Single replacements in a nanobody directed at a STAS domain-containing protein

The starting design was a nanobody (VHH) that lay with all three CDR loops against a largely helical face of its target, a STAS domain-containing protein. All structures and binding effects described here were computed, and none was measured.

Target sequence: MRHRPMASNDQLQRNGDTLAVSGVLDRAAVTDLWPRALAQLAGARTLDLSGVQRLDSAGVAMLAELAARLRSNGNGTVVGKASGLDELCAAYRLSPSLDFQA

Starting nanobody: QVQLQESGGGLVQAGGSLRLSCAASGIVSSISYMAWYRQTPGKQRERIAIILALGSTDYVDSVKGRFTISRDDAKNTMYLQMNSLIPEDTAVYYCNLRDFLSDDGEDFWGRGTQVTVSS

Computed backbone of the complex, before any changes:
């Protein structure tokens, strides 16, 4: 219910087993979001990117770290797709689901 | 500015082991990737192992099960343990660090260390 009000429009939200990331993920945002994401990652099973509007290499690096950590903890999954993610993943040899590629 | 220094290369017989180290000096942010590349004459430099800031790793198939990358952030040092070496592993090995929170997302390279595996 209160998750709809303007007061809850945070770039990082934990909803049950889901860690949702939203907005613009650039270097400035990642500097703030990274320690907060690490604090909220325990027990998460899903990384939801559906709210991500734009990202650069810092954003991709953070999302790849979170995805890798989720998968090491068990049956982690990545859902949603951010604009430009495919191109950046290719540059860092990551799959669109943020898996490492050989 | 970050500087990388490789050590531990040398001559080793096939079947042997070698441990490479890469010491980083300077300020490295909390979100950085470190990797080992190798290069033989006439070929492009190949990333063979990568380790993420939180310790997740990935390897190319040709070294999986034989090589282990690790990092010790307290010492700002990355390692490559190379076991069951074969002559095809002969190359110059380079360490690489990419710092995603630096102003330019800078990519740093060591000078390289030679590994030679004799049959």
């Amino acid at each position: 219910m209160r998750h709809r009000p303007m007061a809850s429009n945070d770039q990082l939200q934990r909803n049950g087993d889901t860690l949702a990331v939203s907005g613009v993920l650039d270097r400035a945002a990642v500097t703030d979001l990274w320690p907060r994401a690490l604090a909220q990652l325990a027990g998460a099973r899903t990384l939801d990117l559906s709210g991500v509007q734009r990202l650069d290499s810092a954003g991709v690096a953070m999302l790849a770290e979170l995805a890798a950590r989720l998968r090491s903890n068990g049956n982690g999954t990545v859902v949603g797709k951010a604009s430009g993610l495919d191109e950046l993943c290719a540059a860092y040899r990551l799959s669109p689901s943020l898996d490492f590629q050989a | 500015q970050v500087q990388l220094q490789e050590s531990g290369g040398g001559l080793v017989q096939a079947g042997g082991s070698l441990r490479l180290s890469c010491a980083a000096s300077g300020i490295v942010s909390s979100i950085s990737y470190m990797a080992w590349y190798r290069q033989t004459p006439g070929k492009q430099r190949e990333r063979i192992a990568i380790i993420l800031a939180l310790g997740s790793t990935d390897y190319v198939d040709s070294v999986k099960g034989r090589f282990t990358i690790s990092r010790d952030d307290a010492k700002n040092t990355m390692y490559l343990q190379m076991n069951s070496l074969i002559p095809e592993d002969t190359a110059v090995y380079y360490c690489n660090l990419r710092d995603f929170l630096s102003d330019d997302g800078e990519d740093f390279w060591g000078r390289g260390t030679q590994v030679t595996v004799s049959s």

Residues are numbered sequentially along each chain, without an antibody numbering scheme. CDR1 and CDR2 met the target around W34 and E65, while CDR3 reached target R27, V30 and Y92. Both chains had a residue F100. Each variant carried one replacement in the binder and was compared with the reference, the best design up to that point.

1. L to D at position 101 altered a CDR3 residue that rested against target V30. The replacement was predicted to be harmful, and no reliable pose was obtained. A carboxylate is probably a poor partner for the nonpolar valine.

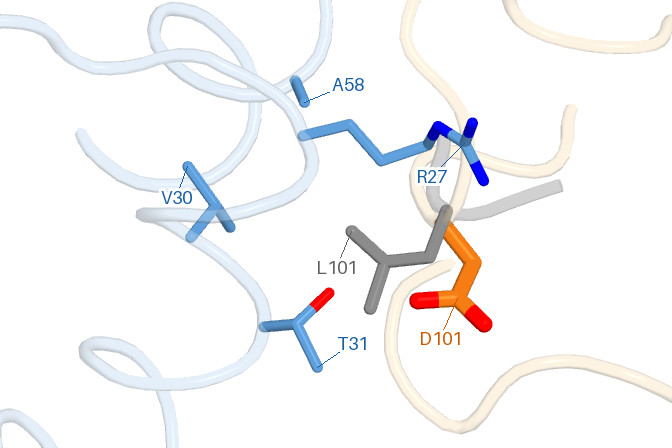
L to D at position 101, overlaid on the reference pose near target R27, V30, T31 and A58, with the old side chain gray, the new one orange and target residues blue. Here and below, any dashes link polar atoms that lie close in one sampled model; only those that persist from model to model count as bonds in the text.

2. In CDR2, D to L at position 58 changed a side chain lying against target F100. The modelled interaction got weaker, and the binder could not be placed with confidence. Leucine might seem suited to an aromatic neighbour, but this site may need something smaller or more polar.

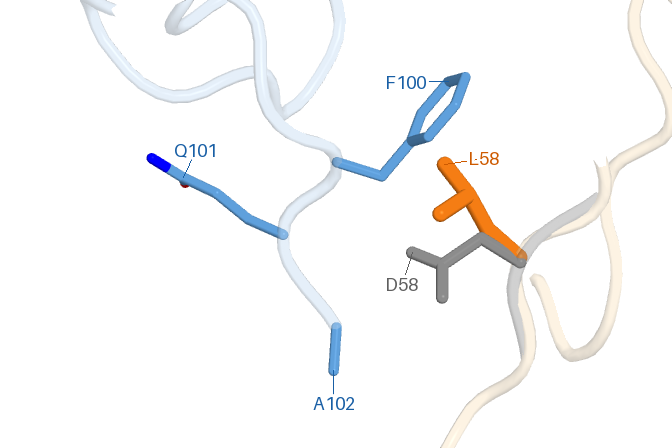
D to L at position 58, overlaid on the reference pose near target F100, Q101 and A102.

3. L to F at position 101 put an aromatic ring in place of the leucine touching target V30. This was predicted to be harmful and left the pose uncertain. Nonpolar character alone seemed insufficient, perhaps because the ring was too bulky.

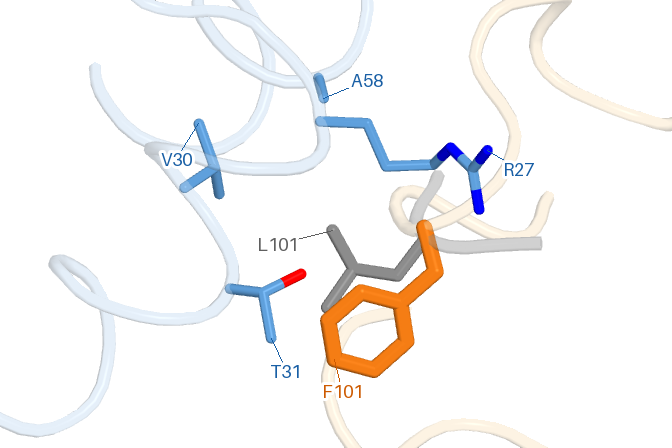
L to F at position 101, overlaid on the reference pose near target R27, V30, T31 and A58.

4. Binder F100, in CDR3, contacted target S57, A61 and Y92. With F to I at position 100, the modelled interaction got much weaker, and no dependable pose emerged. A shorter, β-branched side chain probably could not cover the same surface as the flat ring.

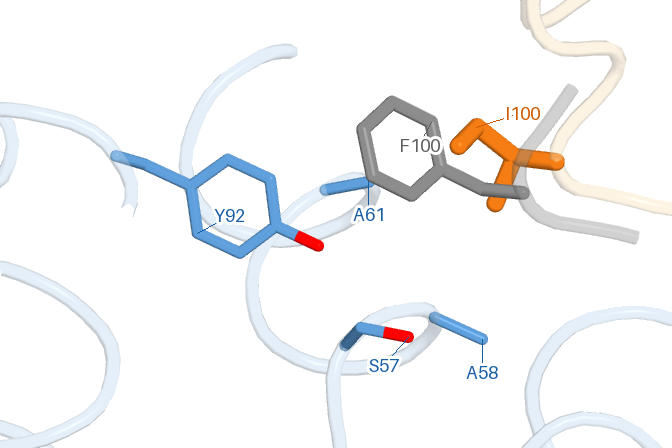
F to I at position 100, with target S57, A58, A61 and Y92.

5. L to Y at position 101 offered target V30 a hydroxyl-bearing ring instead of leucine. The modelled interaction weakened, with no trustworthy pose. Together, the replacements here suggested a preference for a medium-sized aliphatic side chain.

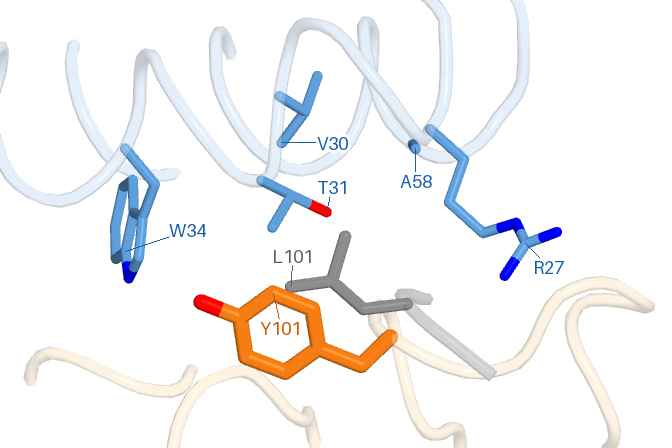
L to Y at position 101, overlaid on the reference pose near target R27, V30, T31, W34 and A58.

6. L to G at position 54 removed a CDR2 side chain that touched target W34, L38, E65 and R69, at a residue whose backbone hydrogen-bonded to E65. The replacement was predicted to be very harmful, and the pose was unresolved. Glycine probably left this surface uncovered and may also have loosened the loop.

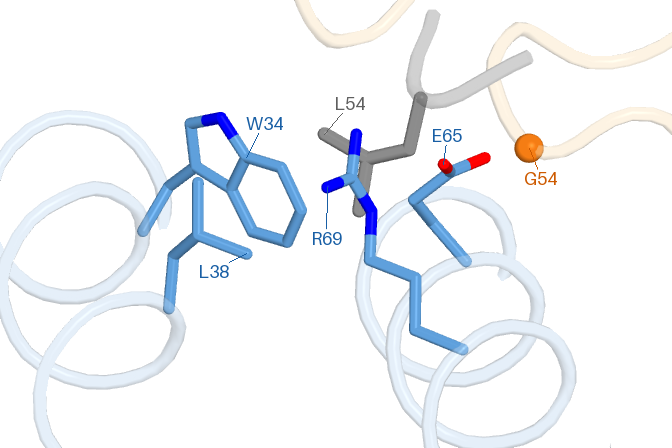
L to G at position 54, with target W34, L38, E65 and R69.

7. Binder Y33, in CDR1, lay against target A61 and E65 and hydrogen-bonded to the A61 backbone. Y to D at position 33 made the modelled interaction far weaker and gave no reliable pose. Likely causes were loss of the ring and a new negative charge near target E65.

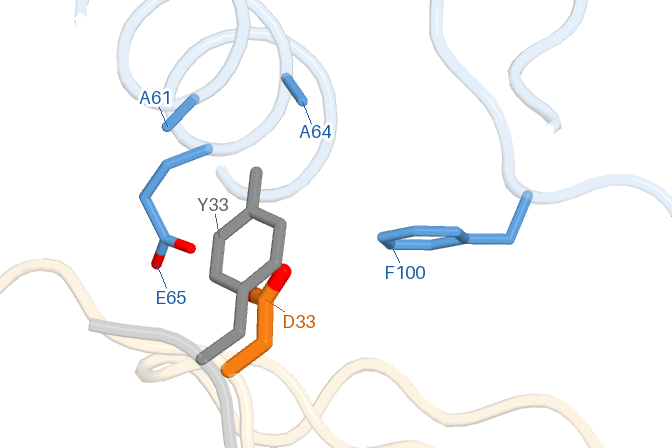
Y to D at position 33, with target A61, A64, E65 and F100.

8. Y to F at position 33 removed only the hydroxyl from the ring that met target A61 and E65. This was predicted to be helpful, and the variant became the reference. The hydrogen bond disappeared, but the ring kept both packing partners, and binder F100 gained contact with target A58. The bond may not have repaid the cost of burying a polar group.

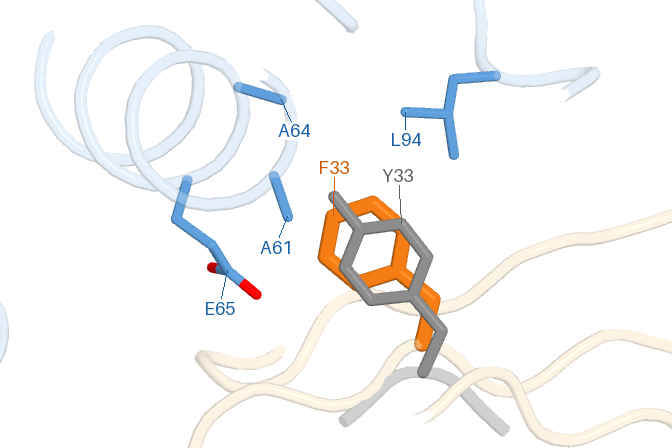
Y to F at position 33, with target A61, A64, E65 and L94.

9. D to S at position 58 shortened and neutralized the residue beside target F100. The modelled interaction got stronger, and the replacement was carried forward with F33. Serine only grazed target F100 in this model, so added packing did not explain the gain. Given the leucine result, a small, uncharged polar group may simply have been easiest to accommodate.

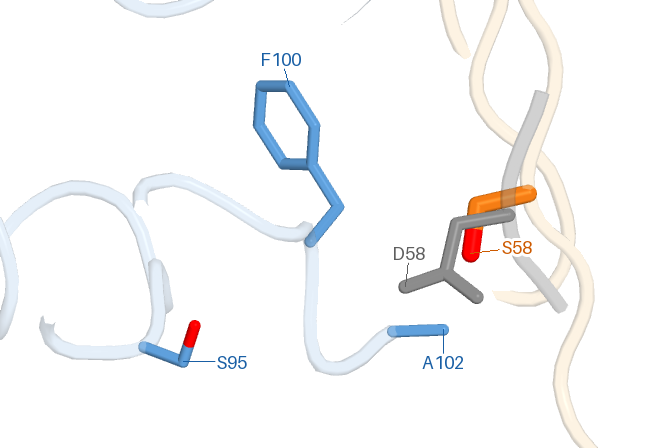
D to S at position 58, with target S95, F100 and A102.

10. I to L at position 31 reshaped a CDR1 residue that, in the current reference, touched only target W34. The replacement was predicted to be helpful and joined F33 and S58 in the new reference. Leucine reached target W34, A61, M62 and E65. Elsewhere, the binder S30 backbone hydrogen-bonded to target W34, binder R98 hydrogen-bonded to target Y92, and binder L101 met target T31. Moving the branch point outward probably let the side chain settle better between the helices.

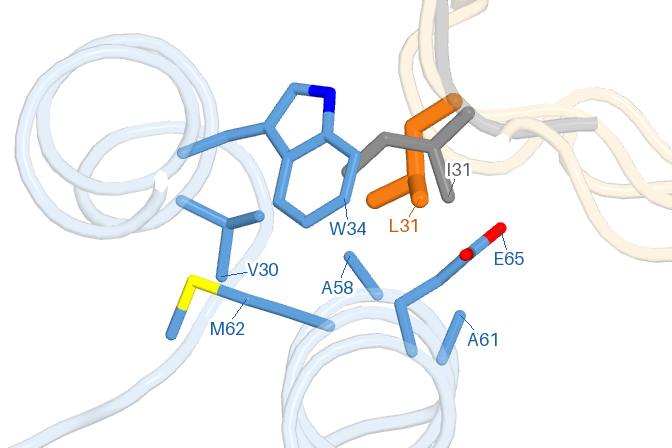
I to L at position 31, with target V30, W34, A58, A61, M62 and E65.

11. Binder R98, in CDR3, both packed against and hydrogen-bonded to target Y92. R to S at position 98 was predicted to be harmless but brought no gain, and the reference stood. Serine made no persistent target contact, suggesting that the arginine's contacts contributed little overall.

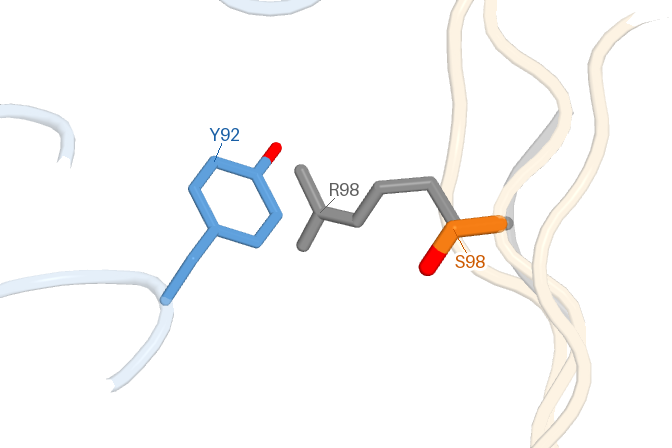
R to S at position 98, with target Y92.

12. L to Y at position 52 enlarged a CDR2 residue lying against target E65 and F100. The modelled interaction got weaker. Tyrosine kept only the contact with target F100, while binder L31 lost target E65 and binder F33 and I50 lost target F100. The larger ring probably disturbed its neighbours' packing.

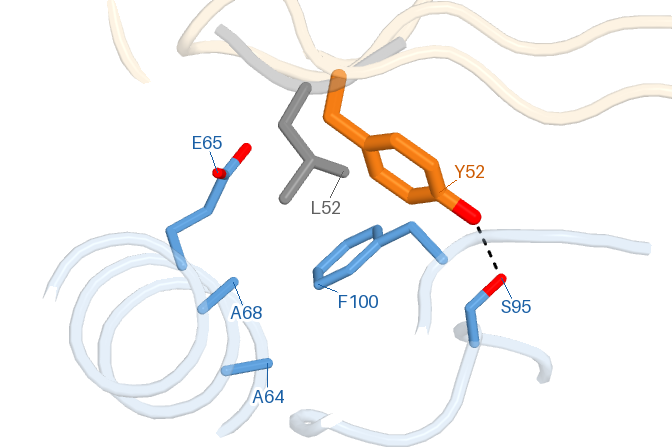
L to Y at position 52, with target A64, E65, A68, S95 and F100.

13. S to D at position 102 added a negative charge to a CDR3 residue that just brushed target R27. The modelled interaction was essentially unchanged, and serine was retained. Aspartate also hardly reached R27. Binder D103 and D104 gained backbone hydrogen bonds to target R27 and S57, respectively, but D103 lost its salt bridge to R27. Binder R98 also lost its hydrogen bond to target Y92, and binder L101 its contact with target T31. Gains and losses may have cancelled.

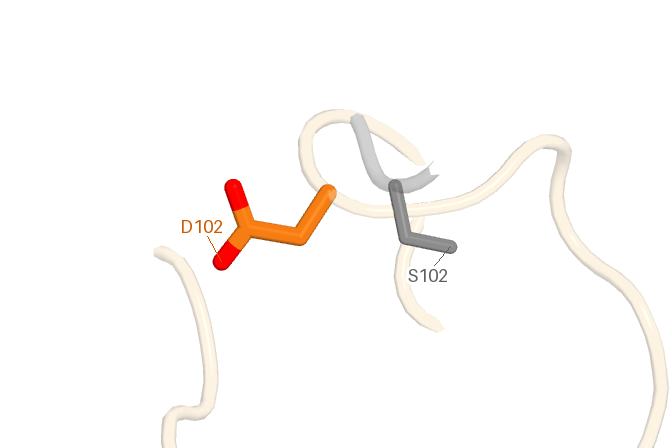
S to D at position 102, with no target residue near enough to be drawn.

14. L to F at position 31 placed a ring where leucine met target W34, A61, M62 and E65. The replacement was predicted to be harmful. Phenylalanine kept those partners and added target V30, but the bond from binder S30 to target W34 and the contact of binder L101 with target T31 vanished. The extra bulk probably shifted the surrounding loops.

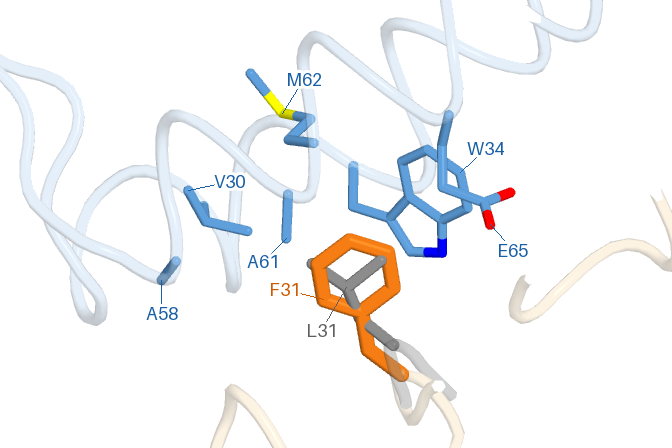
L to F at position 31, with target V30, W34, A58, A61, M62 and E65.

15. Binder F100 now contacted target S57, A58, A61 and Y92. F to L at position 100 was predicted to be strongly harmful. Leucine retained S57 and A61 but lost A58 and Y92. As with isoleucine, an aliphatic side chain apparently lacked the ring's breadth.

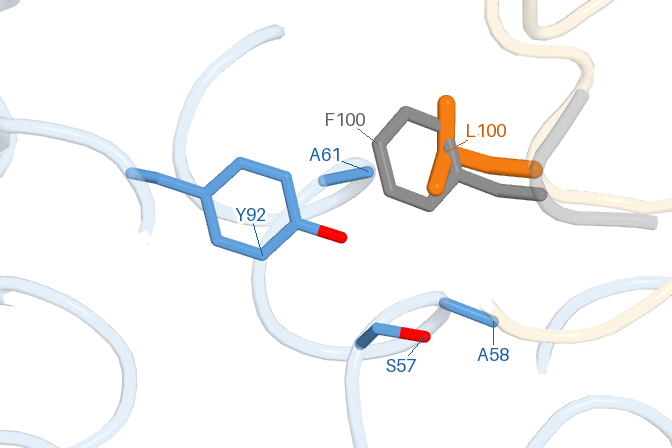
F to L at position 100, with target S57, A58, A61 and Y92.

16. L to Q at position 54 introduced an amide where leucine now touched target W34, L38 and R69 and hydrogen-bonded through its backbone to E65. This was predicted to be harmless, with no clear benefit, so leucine stayed. Glutamine kept the bond and packed against target W34, L38 and E65. Alongside the glycine result, this suggested that side-chain bulk mattered more here than strict hydrophobicity.

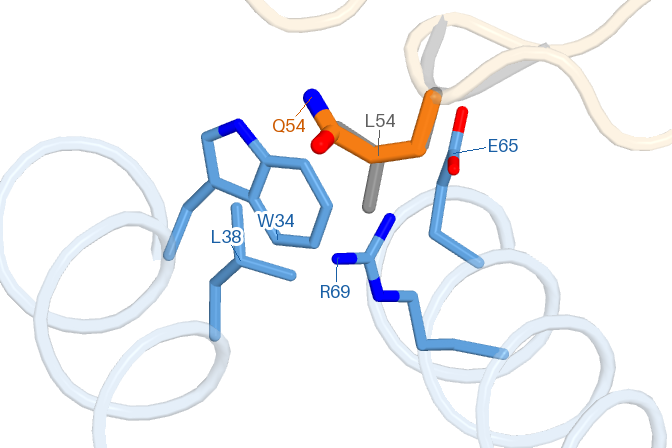
L to Q at position 54, with target W34, L38, E65 and R69.

The best design was variant 10, combining I to L at position 31, Y to F at position 33 and D to S at position 58. Its modelled interaction was much stronger than that of the start, and its interface was predicted with confidence. In this model, binder S58 hydrogen-bonded to the backbone of target F100.

Final nanobody: QVQLQESGGGLVQAGGSLRLSCAASGIVSSLSFMAWYRQTPGKQRERIAIILALGSTSYVDSVKGRFTISRDDAKNTMYLQMNSLIPEDTAVYYCNLRDFLSDDGEDFWGRGTQVTVSS

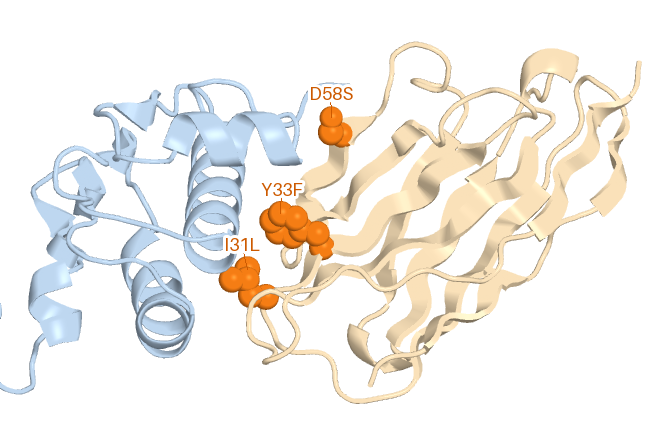
The whole final complex, with the target pale blue, the binder pale orange and the side chains that differ from the start as orange spheres.

The predictions favored close-fitting, mostly nonpolar coverage of the target surface around W34, A61, E65 and Y92. On the binder, this meant phenylalanine at positions 33 and 100, leucine at 31, 52 and 101, a substantial side chain such as leucine or glutamine at 54, and a small polar serine at 58. Positions 98 and 102 tolerated the replacements tried. The predictions disfavored aromatic rings at 31, 52 and 101, aspartate at 33 or 101, leucine at 58, glycine at 54 and aliphatic substitutes for the ring at 100.